Client: My target is prephenate dehydrogenase from Pseudoalteromonas, possibly just one domain of it: MNPVIEQLNNNLQLLYRQALDADSQLDALQKSGHGKFSALFKQEAGFSFEAKRFKPYILDIAADVEILSKQESLDKNKLESTVIKLQKVHQLLANFKNK

My starting nanobody is: EVQLVESGGGTVQPGGSLRLSCEVSGTIYSIRIMGWDRQAPGKQRELVATIFANGSKLYADSVKGRFAISRDKDKNTVYLEMNNLKPEDTAVYYCDVVYREVDDSIWDSSWGQGTQVTVSS

Backbone model:
């Protein structure tokens, strides 16, 4: 088992739980009549889509990690883009919690 | 707005099997991801299985080889076949979806009310 993949999976488990909590708070804000939310990330964040919840972004990263875990030798470009996505989601979740 | 309806939960003995299903309806233009989470008493909610639009699948390590996720593309329905069930699989299982509504370019997510699965001798 590749230690880099193990580390990515451990980070994803933590972020998944944080994302569920954040998404629950966003659901509550939306129900209280705060209207339509904008995307959490602009298109430049490395994701091929825009979402107004955290969970879609975490699952996109999890799919990237699954692809990497099946490779005999790690695709360095895929790994780098996956780490960048993970760092950006981590930062956005941290900023969300510190409001 | 969307509605998710889970069904198929129940009580079984260890080693038993159950098949959960979840139908998604409402103002849906496109679905990107469908999946299942679970929450056991006193524990945090965790991902169980995910199926993407391209048919690729993810499973939690604790359920690999025992659970199988599948989707009926014509009905916006996702299934979870659970085999060789263990007491630690006892939880409320929630269906979830990542979707776009008509005339919206931004993805959203929702989950259902859950269905109880109990594995006890």
């Amino acid at each position: 088992m590749n230690p880099v993949i193990e580390q990515l999976n451990n980070n994803l488990q933590l972020l998944y739980r944080q994302a569920l909590d954040a998404d629950s708070q966003l659901d509550a804000l939306q129900k209280s009549g705060h209207g339509k939310f904008s995307a959490l990330f602009k298109q430049e964040a490395g994701f091929s889509f825009e979402a107004k919840r955290f969970k879609p972004y975490i699952l996109d990263i999890a799919a990237d990690v699954e692809i990497l875990s099946k490779q005999e030798s790690l695709d360095k470009n895929k790994l780098e883009s996956t780490v960048i996505k993970l760092q950006k989601v981590h930062q956005l979740l941290a900023n969300f919690k510190n409001k | 707005e969307v509605q998710l309806v889970e069904s198929g939960g129940g009580t079984v003995q260890p080693g038993g099997s159950l098949r959960l299903s979840c139908e998604v309806s409402g103002t849906i233009y496109s679905i990107r991801i469908m999946g299942w989470d679970r929450q056991a008493p006193g524990k945090q909610r965790e991902l169980v299985a995910t199926i993407f639009a391209n048919g690729s699948k993810l499973y939690a390590d604790s359920v690999k080889g025992r659970f199988a996720i599948s989707r009926d593309k014509d009905k916006n329905t996702v299934y979870l076949e659970m085999n060789n069930l263990k007491p630690e699989d006892t939880a409320v299982y929630y269906c979830d979806v990542v979707y776009r509504e008509v005339d919206d370019s931004i993805w959203d997510s929702s989950w259902g009310q859950g269905t109880q699965v109990t594995v006890s001798s």

How does it sit?

Consultant: Numbering each chain sequentially, the nanobody's CDR3 lies along the target loop from Phe49 to Arg53, with backbone hydrogen bonds and salt bridges. CDR1 and CDR2 meet the helix bearing target Leu59, while the framework reaches target Tyr16, Leu20 and Lys55. All structures and outcomes here are computed, not measured, and real binding may differ.

Client: Take Asp104Asn in the binder. Asp104 forms a salt bridge with target Lys52. Is this mutant predicted to be better, worse or the same?

Consultant: About the same, so the starting design remains the parent, our best so far. Neutral Asn104 has no lasting target contact, which suggests this bridge adds little.

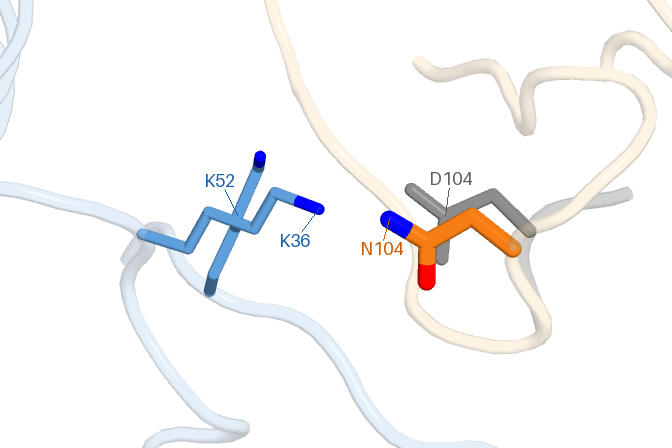
Asp104Asn near target Lys36 and Lys52, with the old side chain gray, the new one orange and target residues blue. These views use one predicted model apiece and draw its polar contacts as dashes; some don't hold up in repeat predictions, and the text doesn't count them.

Client: Now Ile106Val with Ser109Val. Ile106 touches target Ser38, Ala39, Ala51 and Lys52; Ser109 only grazes Asp23, Arg53 and Pro56. Does predicted affinity rise or fall?

Consultant: It rises, and this becomes the parent. Val106 keeps all but Ser38, and Val109 packs against Arg53 and Pro56. Binder Trp111 gains target Asp27, though binder Asp108 loses its bridge to Lys52. Added nonpolar packing may help, but neither edit is isolated.

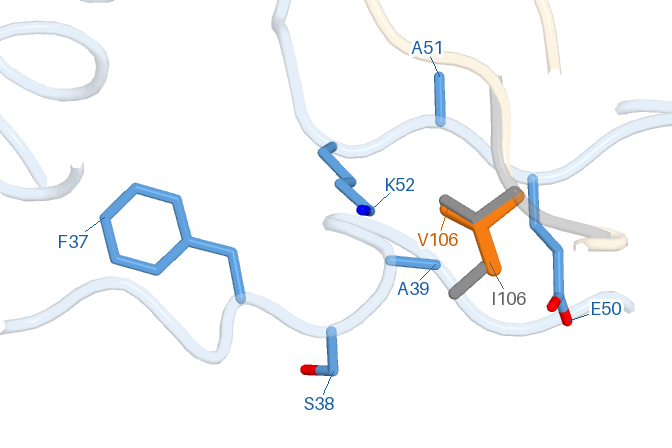
Ile106Val beside target Ala39, Ala51 and Lys52.

Client: Compare Ile33Tyr with the parent, where Ile33 rests on target Leu59. Which is expected to bind more tightly?

Consultant: The parent, by far. Tyr33 reaches target Pro56 as well as Leu59, but binder Phe52 loses Leu59. The rigid ring probably crowds its neighbor off the helix.

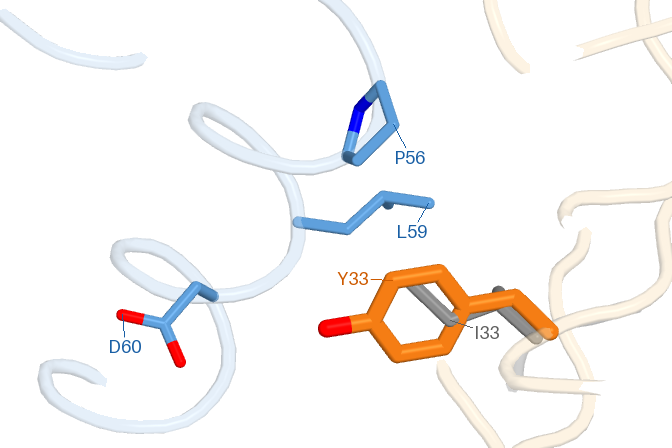
Ile33Tyr with target Pro56, Leu59 and Asp60.

Client: Asp108 touches target Lys52 and bridges to Arg53. Is Asp108His predicted to be better, worse or the same?

Consultant: Far worse. His108 retains Lys52 but loses the bridge, and binder Leu47 gaining target Leu59 does not compensate. In this parent, the charge pair seems valuable.

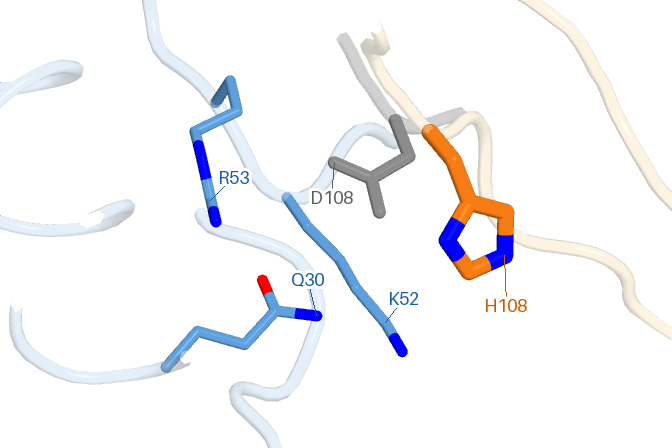
Asp108His near target Gln30, Lys52 and Arg53.

Client: What about Val98Asn with Val106Gly? Val98 contacts target Pro56; Val106 contacts Ala39, Ala51 and Lys52. Is affinity expected to rise or fall?

Consultant: To fall. Asn98 still meets Pro56, but Gly106 hardly reaches the loop. Binder Arg32 gains a bridge to target Asp60, while binder Thr50 and Trp111 lose contacts. Both edits remove nonpolar surface, so either could be responsible.

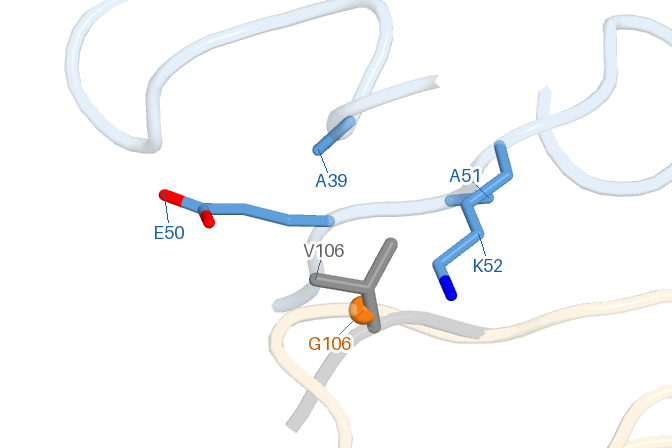
Val106Gly beside the target's Ala39, Glu50, Ala51 and Lys52.

Client: Try Ile33Val, Val106Trp and Trp107Val. Ile33 meets target Leu59, and Val106 meets Ala39, Ala51 and Lys52. Trp107 touches Phe49 and Ala51, with backbone hydrogen bonds to Glu50 and Lys52. Which is modelled as tighter, mutant or parent?

Consultant: The parent. Val33 keeps Leu59, Trp106 exchanges Ala39 for Ser38 and Glu50, and Val107 keeps its predecessor's contacts and adds Pro56. These contacts do not explain the drop, though they show that the backbone bonds survive without an aromatic side chain.

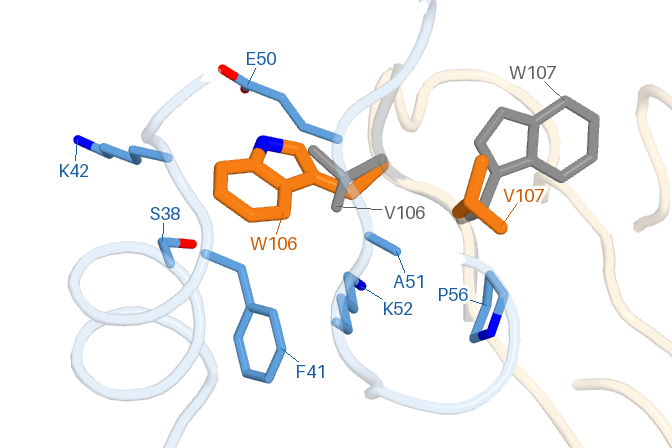
Trp107Val and Val106Trp with target residues including Ser38, Glu50, Ala51, Lys52 and Pro56.

Client: Next, Ile33Lys with Leu58Phe. Ile33 sits on target Leu59, and Leu58 on Ala62 and Glu66. Better, worse or the same in the prediction?

Consultant: Far worse, and the nanobody cannot be placed reliably, so there are no contacts to read. A charge against Leu59 could be costly, as could a bulkier residue at 58.

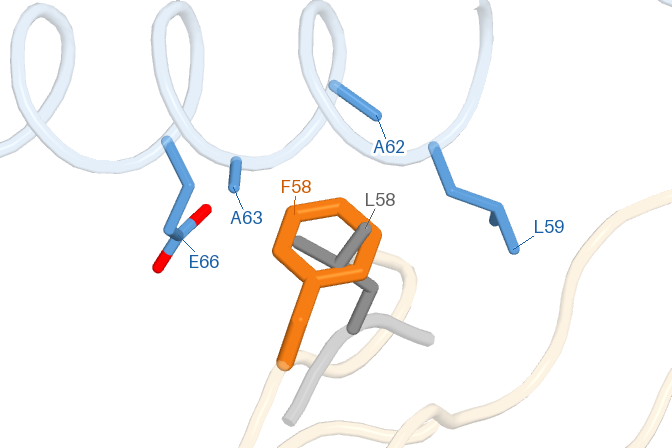
Leu58Phe with target Leu59, Ala62, Ala63 and Glu66.

Client: Combine Leu58Phe, Val106Asp and Asp108Glu. Leu58 touches target Ala62 and Glu66, Val106 touches Ala39, Ala51 and Lys52, and Asp108 bridges to Arg53. Does the mutant gain or lose predicted affinity?

Consultant: It loses heavily. Phe58 meets Leu12 and Ala62, and Glu108 finds no stable partner. Asp106 bridges to Lys52 but lies near the like-charged target Glu50. Binder Arg32 gains polar contacts, while binder Asp37 and Asp104 lose their bridges. Repulsion and lost charge pairs may both contribute.

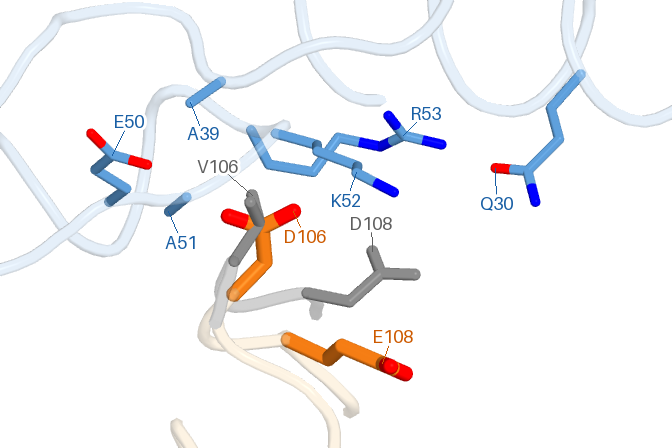
Val106Asp and Asp108Glu near target Glu50, Lys52 and Arg53.

Client: And Leu58Thr alone, replacing the leucine on target Ala62 and Glu66? Which should bind more tightly in the model?

Consultant: The parent, by a wide margin. Thr58 makes no persistent target contact, although binder Leu47 picks up Leu59. Threonine is probably too short to cover this part of the helix.

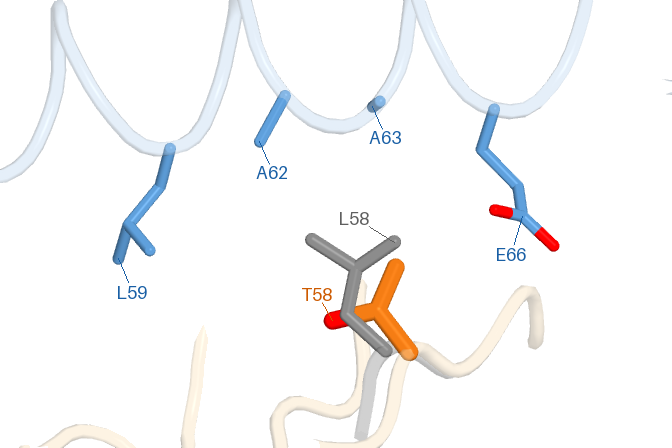
Leu58Thr beside target Leu59, Ala62, Ala63 and Glu66.

Client: Asp104 bridges to target Lys52, and Asp108 to Arg53. Is Asp104Glu with Asp108Gly predicted better, worse or the same?

Consultant: Far worse. Neither new residue holds the target, and binder Thr50 leaves Leu59. The earlier single edits make position 108 the likelier cause, though this pair cannot settle it.

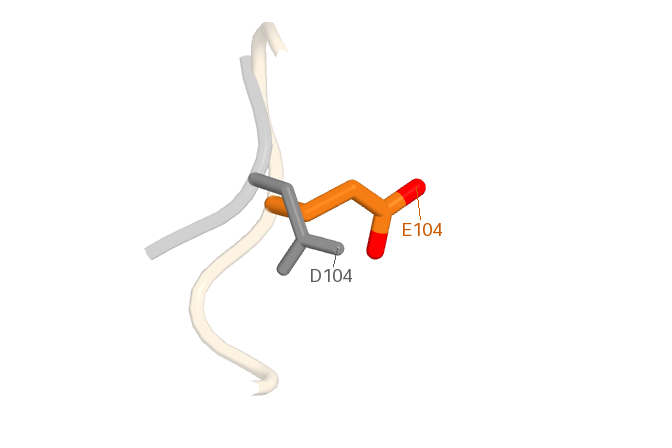
Asp104Glu, with the old binder laid onto the new pose and no target residue close enough to draw.

Client: Consider Trp107Tyr. Trp107 lies against target Phe49 and Ala51 and hydrogen-bonds through its backbone to Glu50 and Lys52. Is affinity expected to rise or fall?

Consultant: To rise, making this the new parent. Tyr107 preserves all those contacts. Binder Arg32 gains a hydrogen bond to target Ser48, and binder Leu47 replaces Thr50 against Leu59. The smaller ring may let the interface settle better, but its own contacts offer no explanation.

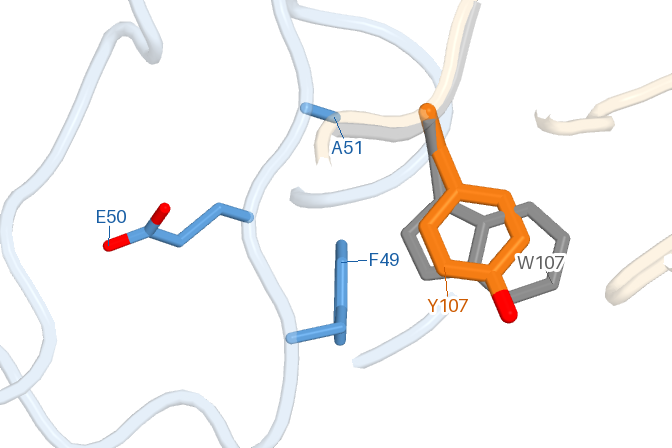
Trp107Tyr with target Phe49, Glu50 and Ala51.

Client: Put Ile33Tyr into this parent, where Ile33 still touches target Leu59. Which is predicted to bind more tightly?

Consultant: The parent, by far. Tyr33 again spans Pro56 and Leu59, while binder Leu47 and Phe52 lose Leu59 and binder Leu58 loses Ala63. As before, the ring seems to displace more packing than it supplies.

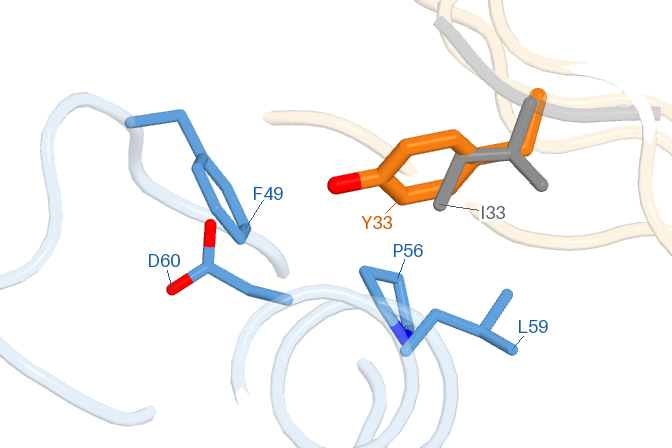
Ile33Tyr among target Phe49, Pro56, Leu59 and Asp60.

Client: Take Val98Leu, Val106His and Val109Tyr. Val98 meets target Pro56, Val106 meets Ala39 and Glu50 through Lys52, and Val109 meets Arg53 and Pro56. Is the prediction better, worse or the same?

Consultant: Far worse. Leu98 adds Phe49 and Tyr109 adds a hydrogen bond to Lys55, but His106 holds only Glu50, with a hydrogen bond. Binder Tyr107 loses Ala51, and binder Arg45 loses Leu20. Enlarging all these side chains together may unseat CDR3.

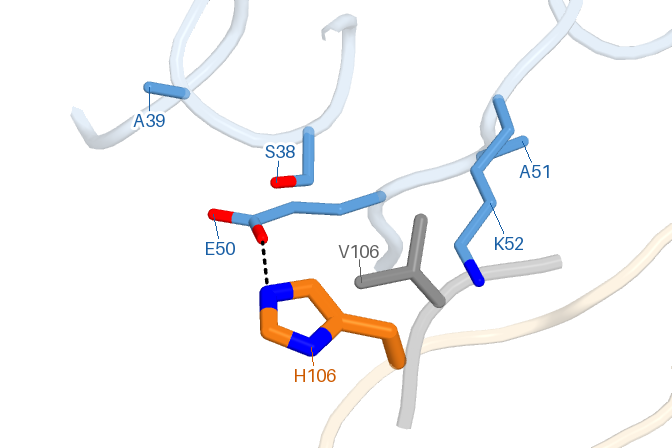
Val106His near target Ala39, Glu50, Ala51 and Lys52.

Client: Now Thr50Glu, Leu58Met and Val106Ile. Thr50 just brushes target Leu59; Leu58 covers Ala62, Ala63 and Glu66; Val106 touches Ala39 and Glu50 through Lys52. Is predicted affinity gained or lost?

Consultant: Lost. The binder's new Glu50 bridges to target Lys55 and touches Leu59, Met58 gives up Glu66, and Ile106 keeps the same partners. Binder Arg32 loses Ser48, and binder Leu47 loses Leu59. The new bridge apparently cannot offset the other changes.

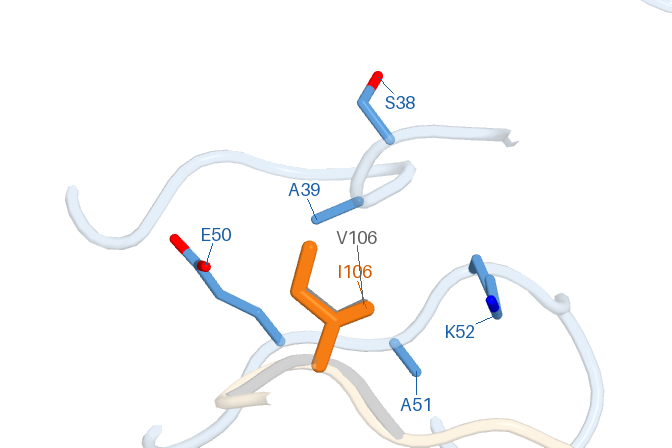
Val106Ile beside target Ala39, Glu50, Ala51 and Lys52.

Client: Compare Arg32Asn, Thr50Asn and Val109Ala together with the parent. Arg32 hydrogen-bonds to target Ser48 and touches Phe49, Thr50 skims Leu59, and Val109 meets Arg53 and Pro56. Which is modelled as tighter?

Consultant: The parent. Asn32 falls out of contact, Asn50 takes over Leu59 from binder Leu47, and Ala109 keeps its partners with less surface. Binder Asp108 regains its Lys52 bridge. Shortening 32 or 109 could explain the decline, but neither is isolated.

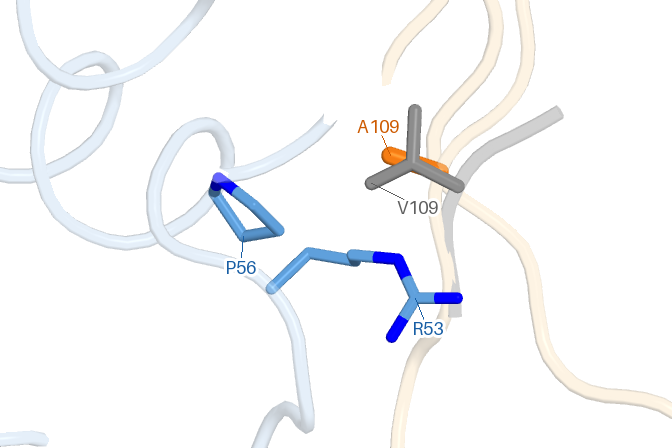
Val109Ala with target Arg53 and Pro56.

Client: What of Ile33Met, Phe52Tyr and Val109Leu? Ile33 contacts target Leu59, Phe52 contacts Leu59 and Ala63, and Val109 contacts Arg53 and Pro56. Predicted better, worse or the same?

Consultant: Better, and all three edits carry forward. Met33 spreads over Pro56, Leu59 and Asp60. Tyr52 keeps its packing and hydrogen-bonds to the backbone of Leu59, while Leu109 meets Arg53 and Lys55. Binder Leu58 loses Ala62 and Ala63. Methionine's flexible reach and the added hydroxyl plausibly help, but the credit belongs to the set.

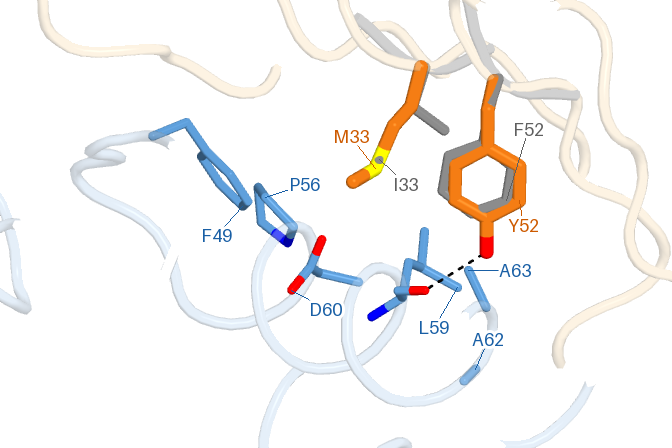
Ile33Met and Phe52Tyr around target Pro56, Leu59, Asp60 and Ala63.

Client: In this parent, Asp108 only grazes target Gln30, Lys52 and Arg53. Does Asp108Tyr gain or lose predicted affinity?

Consultant: Neither, so the parent stays. Tyr108 packs against Lys52, binder Asp104 loses its bridge, and binder Trp111 shifts from Asp27 to Leu20 and Lys55. Unlike the earlier edits at 108, this one has no Arg53 bridge to break, which may explain the tolerance.

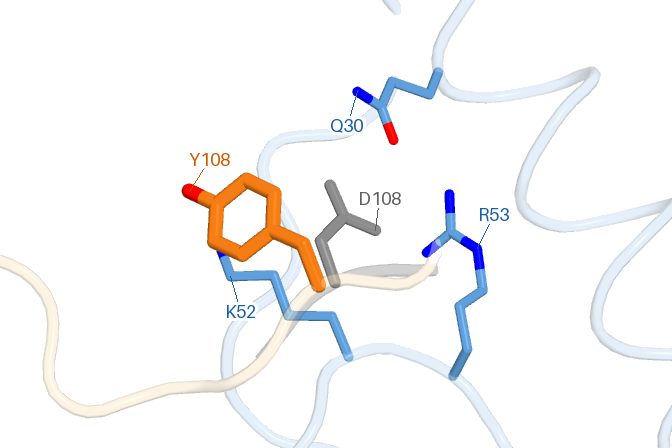
Asp108Tyr near target Gln30, Lys52 and Arg53.

Client: Met33 covers target Pro56, Leu59 and Asp60. Which is expected to bind more tightly, Met33Phe or the parent?

Consultant: The parent. Phe33 touches the same residues and binder Thr50 gains Leu59, but binder Leu58 loses Glu66. As with tyrosine, a stiff ring here seems to disturb CDR2.

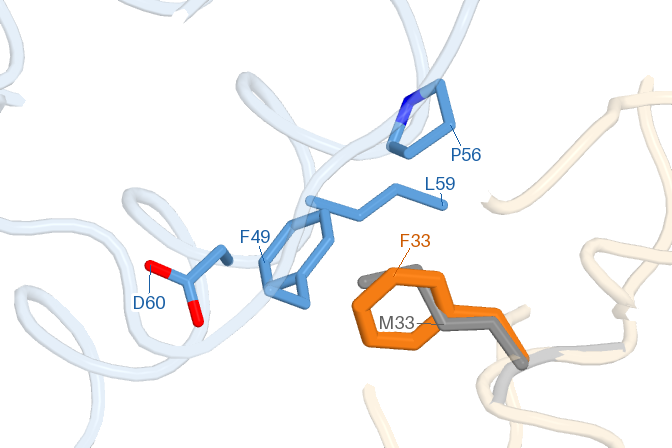
Met33Phe with target Phe49, Pro56, Leu59 and Asp60.

Client: Which design is best overall?

Consultant: The one carrying Ile33Met, Phe52Tyr, Ile106Val, Trp107Tyr and Ser109Leu, predicted to bind far better than the start, with a confidently modelled interface.

Its sequence is: EVQLVESGGGTVQPGGSLRLSCEVSGTIYSIRMMGWDRQAPGKQRELVATIYANGSKLYADSVKGRFAISRDKDKNTVYLEMNNLKPEDTAVYYCDVVYREVDDSVYDLSWGQGTQVTVSS

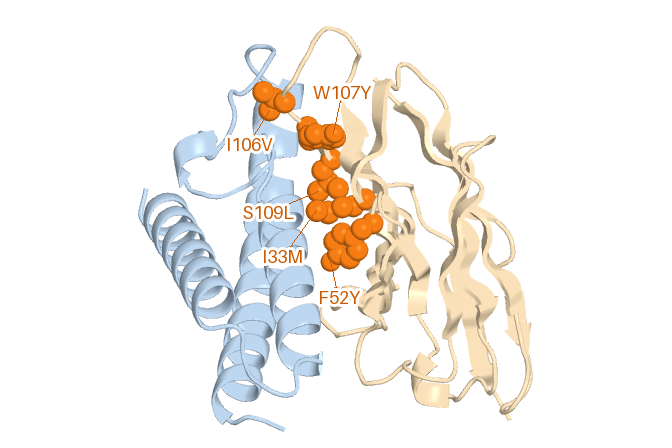
The final complex, with the target pale blue, the binder pale orange and side chains that differ from the start as orange spheres.

Client: So what does this target want from a binder?

Consultant: Along the target helix from Pro56 to Glu66, the predictions favor largely nonpolar cover: flexible Met33, Tyr52 with its hydrogen bond, Leu58 and Val98. Against the target loop, they favor compact Val106, Tyr107 with its backbone bonds, and an aliphatic residue at 109. Of the retained edits, only Trp107Tyr is supported on its own.

The best design also keeps binder Arg32 against target Ser48 and Phe49, binder Leu47 against Tyr16 and Leu59, and binder Asp37 and Asp96 paired with Lys55, though those acids and Leu47 are never varied. The charge at binder 104 looks dispensable, whereas Asp108 seems to matter while it bridges to target Arg53.

The predictions disfavor aromatic rings at binder 33 and shortening 58 to threonine. On weaker evidence from combined edits, they also disfavor lysine at 33, phenylalanine at 58, and glycine, aspartate or rings at 106.